# Nanobody interface with a Chloroflexota DUF402 protein

The target is a DUF402 domain-containing protein from Chloroflexota.

Target sequence: MRDVRDLSPDPADEPTFTVHKLDSNGRETWRYQGKVLQHSAERLVLEAFFDREDRLFHGMPLCKGDRFIETYYTGQWYNIFEIHGRGDDQLRGWYCNIAKPAVIRGDGLSYVDLALDLLVFPDGRQLILDEDEFCALRLTEEERWSALAALAELRGQFAGSSK

Starting nanobody (VHH), numbered sequentially along the chain: QLQLVESGGGLVQAGGSMRLSCAASGTISSLQVGWHRQAPGKQRELVAMIIGDSASRDDSVKGRFTISRDNTKNTVYLQMNSLKVEDTAVYYCAAIETGEDYALYWGQGTQVTVSS

Modelled complex:
Amino acid sequence: MRDVRDLSPDPADEPTFTVHKLDSNGRETWRYQGKVLQHSAERLVLEAFFDREDRLFHGMPLCKGDRFIETYYTGQWYNIFEIHGRGDDQLRGWYCNIAKPAVIRGDGLSYVDLALDLLVFPDGRQLILDEDEFCALRLTEEERWSALAALAELRGQFAGSSK
Amino acid sequence: QLQLVESGGGLVQAGGSMRLSCAASGTISSLQVGWHRQAPGKQRELVAMIIGDSASRDDSVKGRFTISRDNTKNTVYLQMNSLKVEDTAVYYCAAIETGEDYALYWGQGTQVTVSS
């Protein structure tokens, strides 16, 4: 029988995944857990919360407790984080990582970060980050092509240039 | 906006050769250009690319495919030798413009069918 203490949701009510962020040498640089919102063969959507000190990131405010809706792809060379303010759930923008496609195993996923990022503001302004760090990576030509193609695709998607 | 048109595909016997062409509507000498293929039920994959004078190929086609460009004709070629049935796919030309404006351009594709 359940008692009154079991009225709250607990981890058993909603599945979680552990996210493993890897550098280009395959070493884990960060890990955290997210609540699964969607899961298919091609993509995984997680809800996670910013757990670091408040900061202004290239003009985008990031506050502890801000809600991240993170989309990972098993076939795309990027992931997309849609960021919302903790108090009002107001859209702060999108942070997109250029990365090797996510690898999903059990209740975890890993992705190899390739340094290159796209920051998109609600007014449509775009900012490419860390180009110098990306250029210094020791990637194969195929990996470099895939990363640059992914960035170009994302820029078109957010600029409204479809087709 | 740059347009890319592939040609040269068709039916070929296993062990045979075929050359694909990718004609561009503008200058390609400063672009990264690649050939991709997509077999039925599979994801599109990069098989060869050229950046300036530097060419590279996927391991599955190494020694059999050669990519080259003719900048005076704004054309990139894929010479395919020792073709296998597994090479059957739609082949696409793609180009990446880099720098401040990062843009990706695709052709419409050309079918290559390798019969045994």

All structures and effects on binding described here are computed, not measured.

## The CDR loops and target Trp145

The first mutant pairs I51E in CDR2 with A103K in CDR3, and its predicted binding outlook is positive compared with the start. Binder position 51 has no stable contact before or after, and position 103 only grazes target Ala152 either way, so the contacts do not explain the gain. This mutant becomes the baseline, the best design so far, on which the next is built.

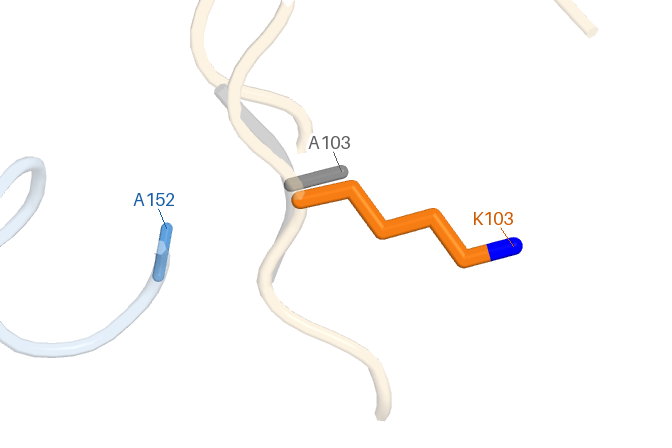
A103K beside target Ala152, with the old side chain in gray, the new one in orange and the target in blue. Only one of the repeated predictions is pictured each time, with dashes for its possible hydrogen bonds; the discussion ignores those that don't recur across predictions.

If A94L and Y102E go ahead in CDR3, the baseline is predicted to remain by far the better binder. Binder Ala94 rests on target Trp145, while Tyr102 lies against target Ile128, Glu131, Leu148, Leu151, Ala152 and Arg155 and hydrogen-bonds to Glu131. The mutant cannot be placed reliably and is dropped. Crowding at 94 or a charge in a largely nonpolar site at 102 could be responsible.

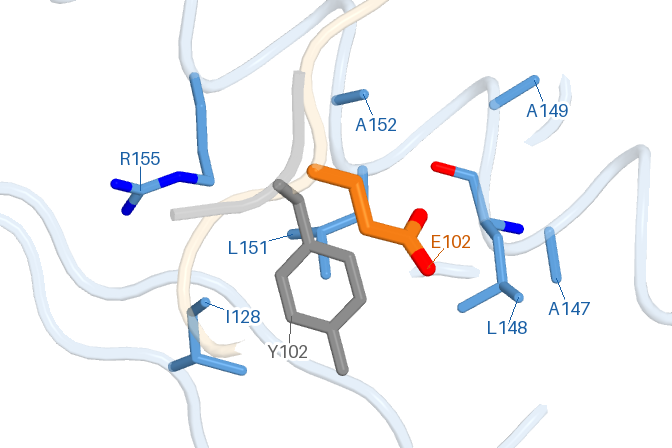
Y102E laid onto the baseline pose, among target Ile128, Leu148, Leu151, Ala152 and Arg155.

The complex bearing Q32M in CDR1 and I96L in CDR3 is predicted to be tighter than the baseline's. Binder position 32 still meets target Trp145, and 96 still meets Trp145, Leu148 and Ala149, while binder Glu51 gains a salt bridge to target Arg144. That bridge or a better nonpolar fit around the tryptophan may account for the gain. Neither mutation can be credited alone, and both join the baseline.

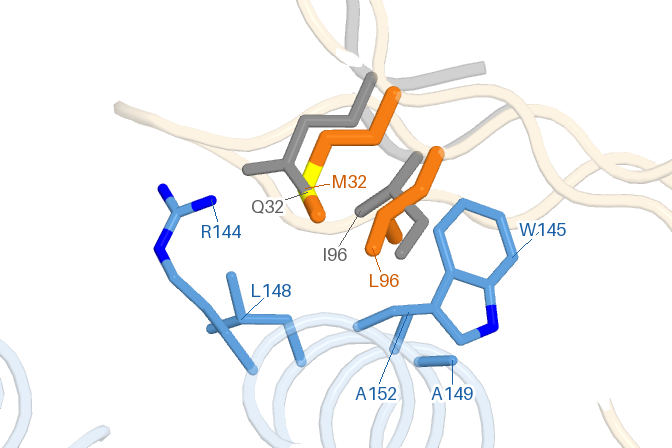
Q32M and I96L with target Arg144, Trp145, Leu148 and Ala149.

## CDR3 positions 102 and 104, and the CDR2 edge

Y102I is modeled next and appears to leave binding about the same. Binder Ile102 keeps target Leu148, Leu151 and Ala152 but gives up Ile128, Arg155 and Glu131, hydrogen bond included. This suggests that nonpolar packing on the helix is the main job here. The baseline keeps Tyr102.

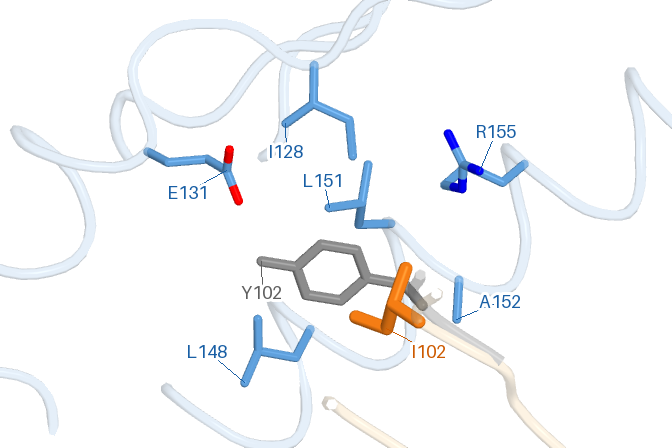
Y102I with target Ile128, Glu131, Leu148, Leu151, Ala152 and Arg155.

Once S54Y and Y102H are made, binding is expected to fall far below the baseline's. Binder Tyr54 lies against target Glu141, which serine only brushed, but His102 retains just target Ile128 and Leu151. Binder Arg57 also loses a backbone hydrogen bond to target Glu142, and binder Asp101 its salt bridge to target Arg155. The more polar histidine may cover the helix poorly, though S54Y could contribute. Neither is kept.

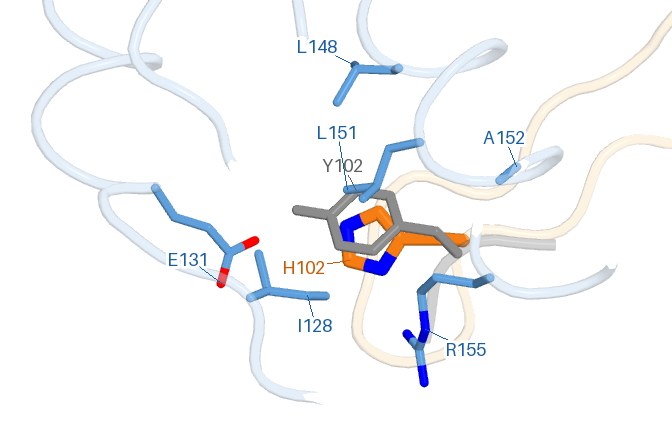
Y102H with target Ile128, Glu131, Leu148, Leu151, Ala152 and Arg155.

Introducing E51G and L104T sharply lowers predicted affinity. In the baseline, binder Glu51 pairs with target Arg144, and Leu104 covers target Trp145 and Ala149. The mutant has no dependable pose and is discarded. Losing the charge, shortening the nonpolar side chain, or both could explain this.

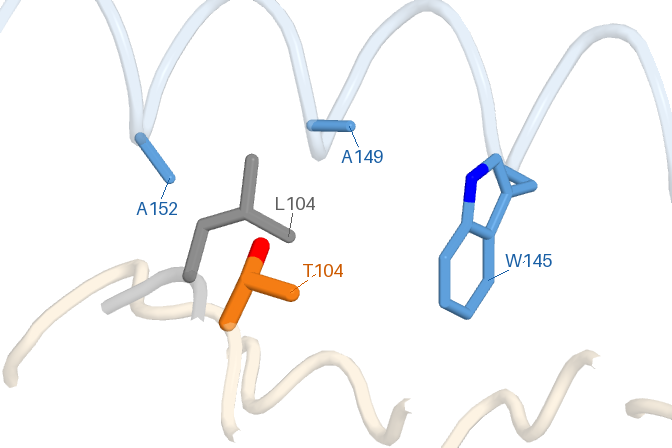
L104T near target Trp145, Ala149 and Ala152.

For S56D in CDR2, the predicted binding outlook is neutral. Binder Ser56 sits against target Glu142, whereas Asp56 holds no lasting contact, and binder Arg57 loses its backbone hydrogen bond to that glutamate. These contacts seem to contribute little. The baseline is unchanged.

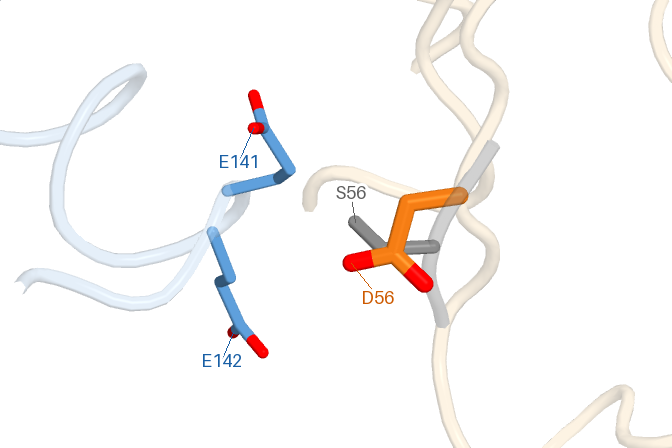
S56D beside target Glu141 and Glu142.

If L104W goes ahead, the baseline is expected to be much the stronger binder. Binder Trp104 adds target Leu148 and Ala152 to leucine's contacts with Trp145 and Ala149. However, binder Leu96 loses Trp145 and Ala149, and binder Arg57 its backbone bond to target Glu142. The large ring probably displaces a useful neighbor, and Leu104 stays.

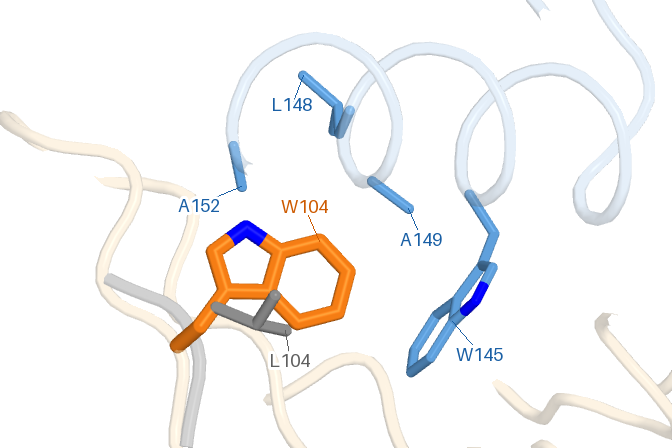
L104W with target Trp145, Leu148, Ala149 and Ala152, the baseline binder laid onto the mutant's pose.

## Around target Trp145

The complex bearing L96R is predicted to be far looser than the baseline's. Binder Leu96 nestles among target Trp145, Leu148 and Ala149, and no trustworthy pose emerges with arginine. A long, charged side chain probably suits this nonpolar patch badly, and the mutation is rejected.

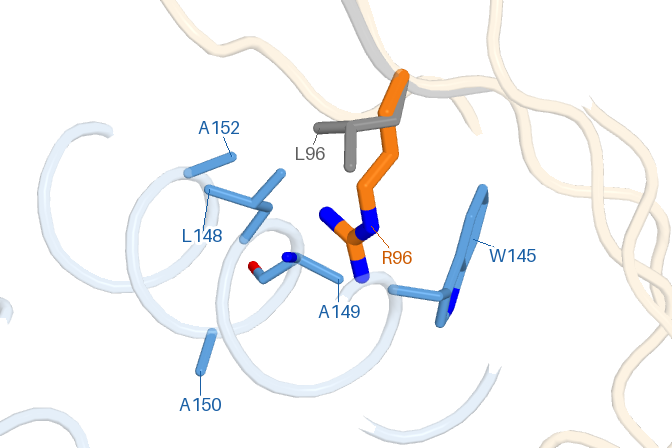
L96R laid onto the baseline pose, near target Trp145, Leu148 and Ala149.

The mutation modeled in this case is V33L in CDR1, and it appears to enhance binding. Both valine and leucine only skim target Trp145, so direct contacts offer no explanation. Leucine might support nearby binder residues. V33L joins the baseline.

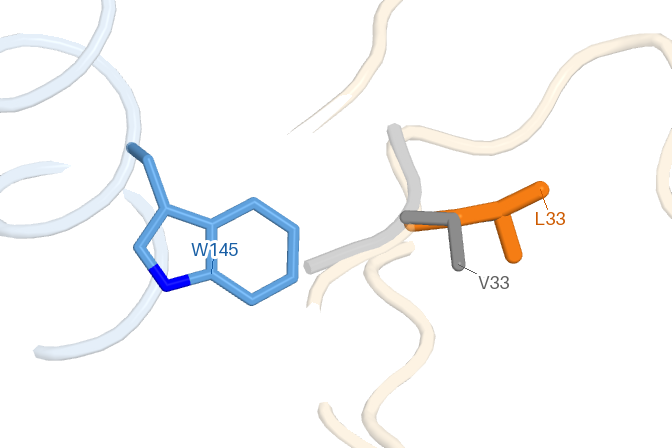
V33L beside target Trp145.

## The target helix from Arg144 to Arg155

With Y102L in place, binding is expected to stay level with the baseline. Binder Leu102 holds target Leu148, Leu151 and Ala152 but loses Ile128 and the Glu131 hydrogen bond. Elsewhere, binder Gln43 gains a hydrogen bond to target Thr74, binder Met49 reaches target Glu142, and binder Asp101 loses its bridge to target Arg155. An aliphatic side chain again seems sufficient, but the baseline retains tyrosine.

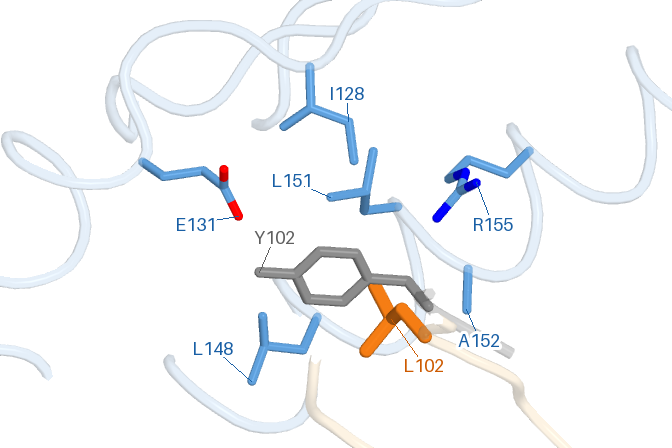
Y102L with target Ile128, Glu131, Leu148, Leu151, Ala152 and Arg155.

Introducing E51Y and G99N decreases predicted affinity. Binder Tyr51 cannot form the salt bridge to target Arg144, and Asn99 loses glycine's glancing contact with target Glu131. Binder Asp101 trades its salt bridge with target Arg155 for a backbone hydrogen bond, and binder Leu104 picks up target Glu153. The lost charge pairs plausibly outweigh these gains, and neither mutation is carried forward.

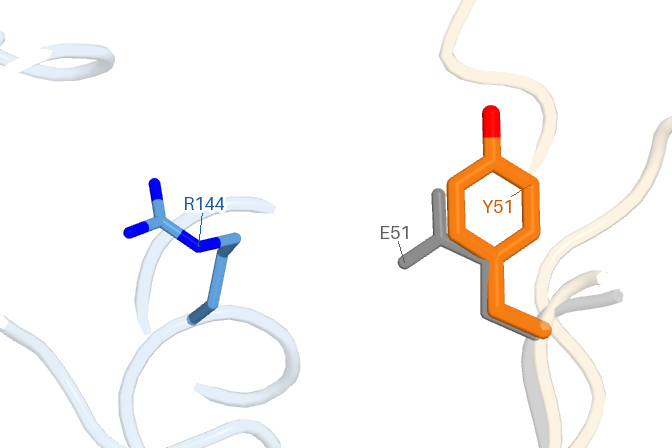
E51Y beside target Arg144.

The predicted binding outlook for L104F is strongly negative. Binder Leu104 lies on target Ala149 in this baseline, and phenylalanine keeps that contact while adding Trp145. The contacts alone do not explain the drop, but together with L104W it suggests that aromatic bulk fits poorly here. Leucine stays.

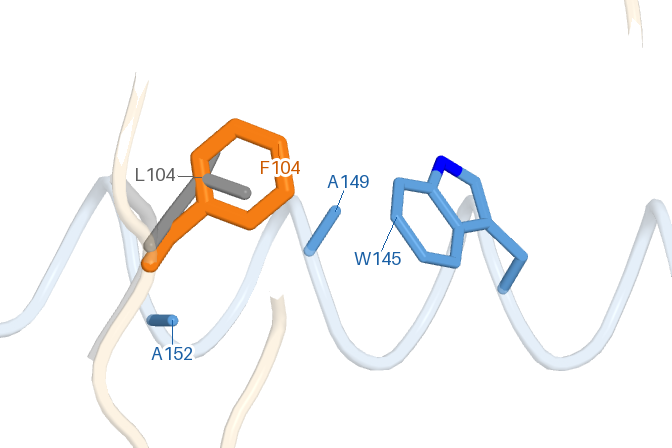
L104F near target Trp145, Ala149 and Ala152.

If Y102N and L104H go ahead, the baseline is predicted to bind far better than the mutant. Polar side chains replace both binder Tyr102, on the target's Leu148, Leu151 and Ala152 patch, and binder Leu104, on target Ala149. No reliable pose results, perhaps because too much nonpolar packing is lost. The two effects cannot be separated, and the pair is dropped.

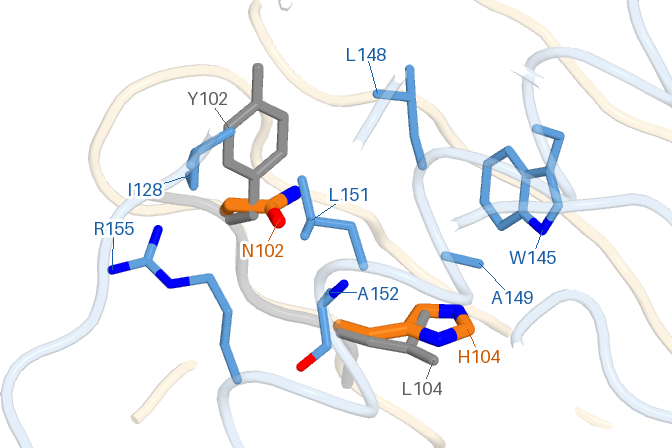
Y102N and L104H with target Ile128, Trp145, Leu148, Ala149, Leu151 and Ala152.

## Target Glu141 and the Trp145 patch

The complex bearing M49K in CDR2 is expected to be much looser than the baseline's. Like methionine, binder Lys49 touches target Glu141 and Trp145. It also forms a salt bridge to Glu141, while binder Ser54 loses its hydrogen bond to that residue. The bridge may not repay that loss and the cost of burying a charge beside the tryptophan. Met49 is retained.

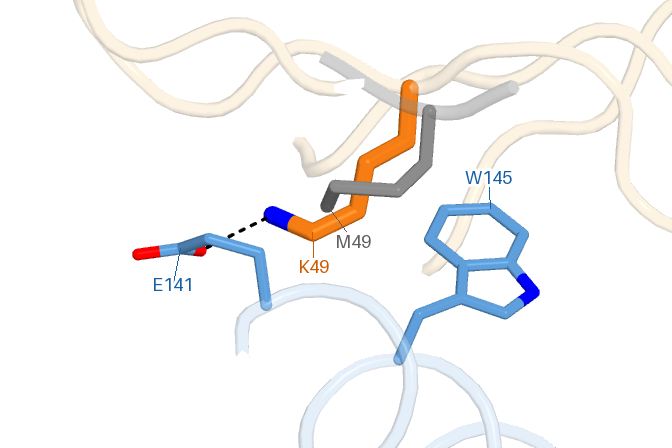
M49K with target Glu141 and Trp145.

Modeled together, L96K and K103R appear to impair binding severely. Binder Leu96 normally covers target Trp145, Leu148 and Ala149, while Lys103 hardly reaches target Ala152. The mutant cannot be positioned with confidence and is set aside. Given L96R, the charge at 96 is the likelier cause, although K103R is not tested alone.

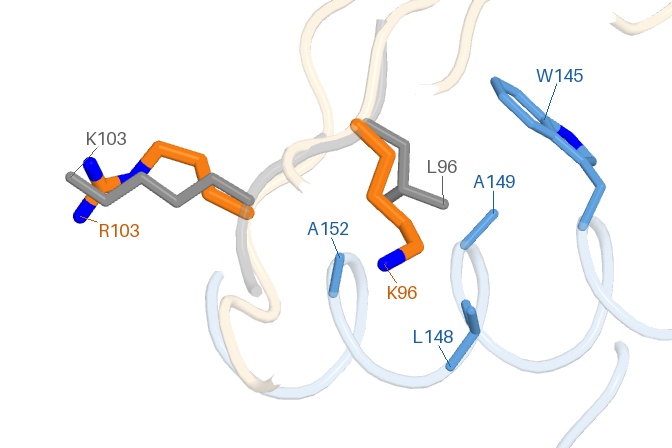
L96K and K103R laid onto the baseline pose, near target Trp145, Leu148, Ala149 and Ala152.

Once L33Y is made, binding is expected to decrease relative to the baseline. Binder Tyr33 makes only marginal contact with target Trp145, as leucine does, so the contacts leave the loss unexplained. Tyrosine may be too large or polar for this spot in the binder, and Leu33 stays.

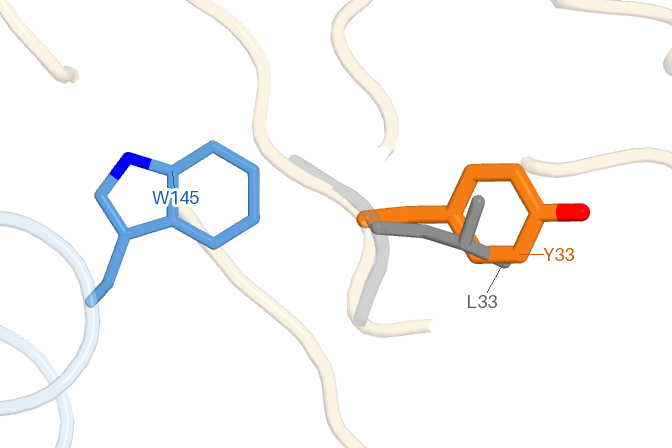
L33Y beside target Trp145.

## The whole interface

The best design carries Q32M, V33L, I51E, I96L and A103K. It is predicted to bind far better than the start, and its interface is modeled with confidence.

Final sequence: QLQLVESGGGLVQAGGSMRLSCAASGTISSLMLGWHRQAPGKQRELVAMIEGDSASRDDSVKGRFTISRDNTKNTVYLQMNSLKVEDTAVYYCAALETGEDYKLYWGQGTQVTVSS

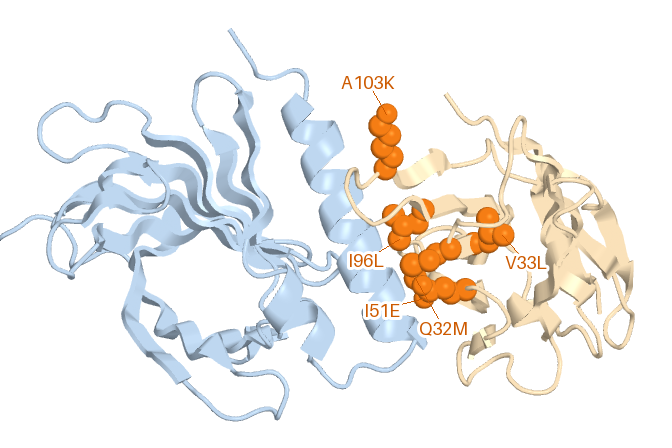
The final complex, with the target in pale blue, the binder in pale orange and side chains that differ from the start as orange spheres.

The predictions favor a close, mostly nonpolar fit around target Trp145, supplied by binder Met32, His36, Leu46, Met49, Ala94 and Leu96. Further along the helix, binder position 102 appears to need hydrophobic surface against target Leu148, Leu151 and Ala152, with tyrosine, isoleucine and leucine serving about equally. Leucine is the best residue tried at binder position 104, over target Ala149, and at 33, which has little direct contact.

At the edge, the favored design pairs binder Glu51 with target Arg144, binder Asp101 with target Arg155 and binder Ser54 with target Glu141, though none of these is shown to be essential alone.

The predictions argue against positive charge at binder positions 49 and 96, large aromatic rings at 104 and tyrosine at 33. Glutamate, histidine and asparagine at 102 and polar residues at 104 also look unfavorable, with evidence only from double mutants. Extra contacts or a new salt bridge do not by themselves improve predicted binding, so the existing nonpolar fit is worth preserving first.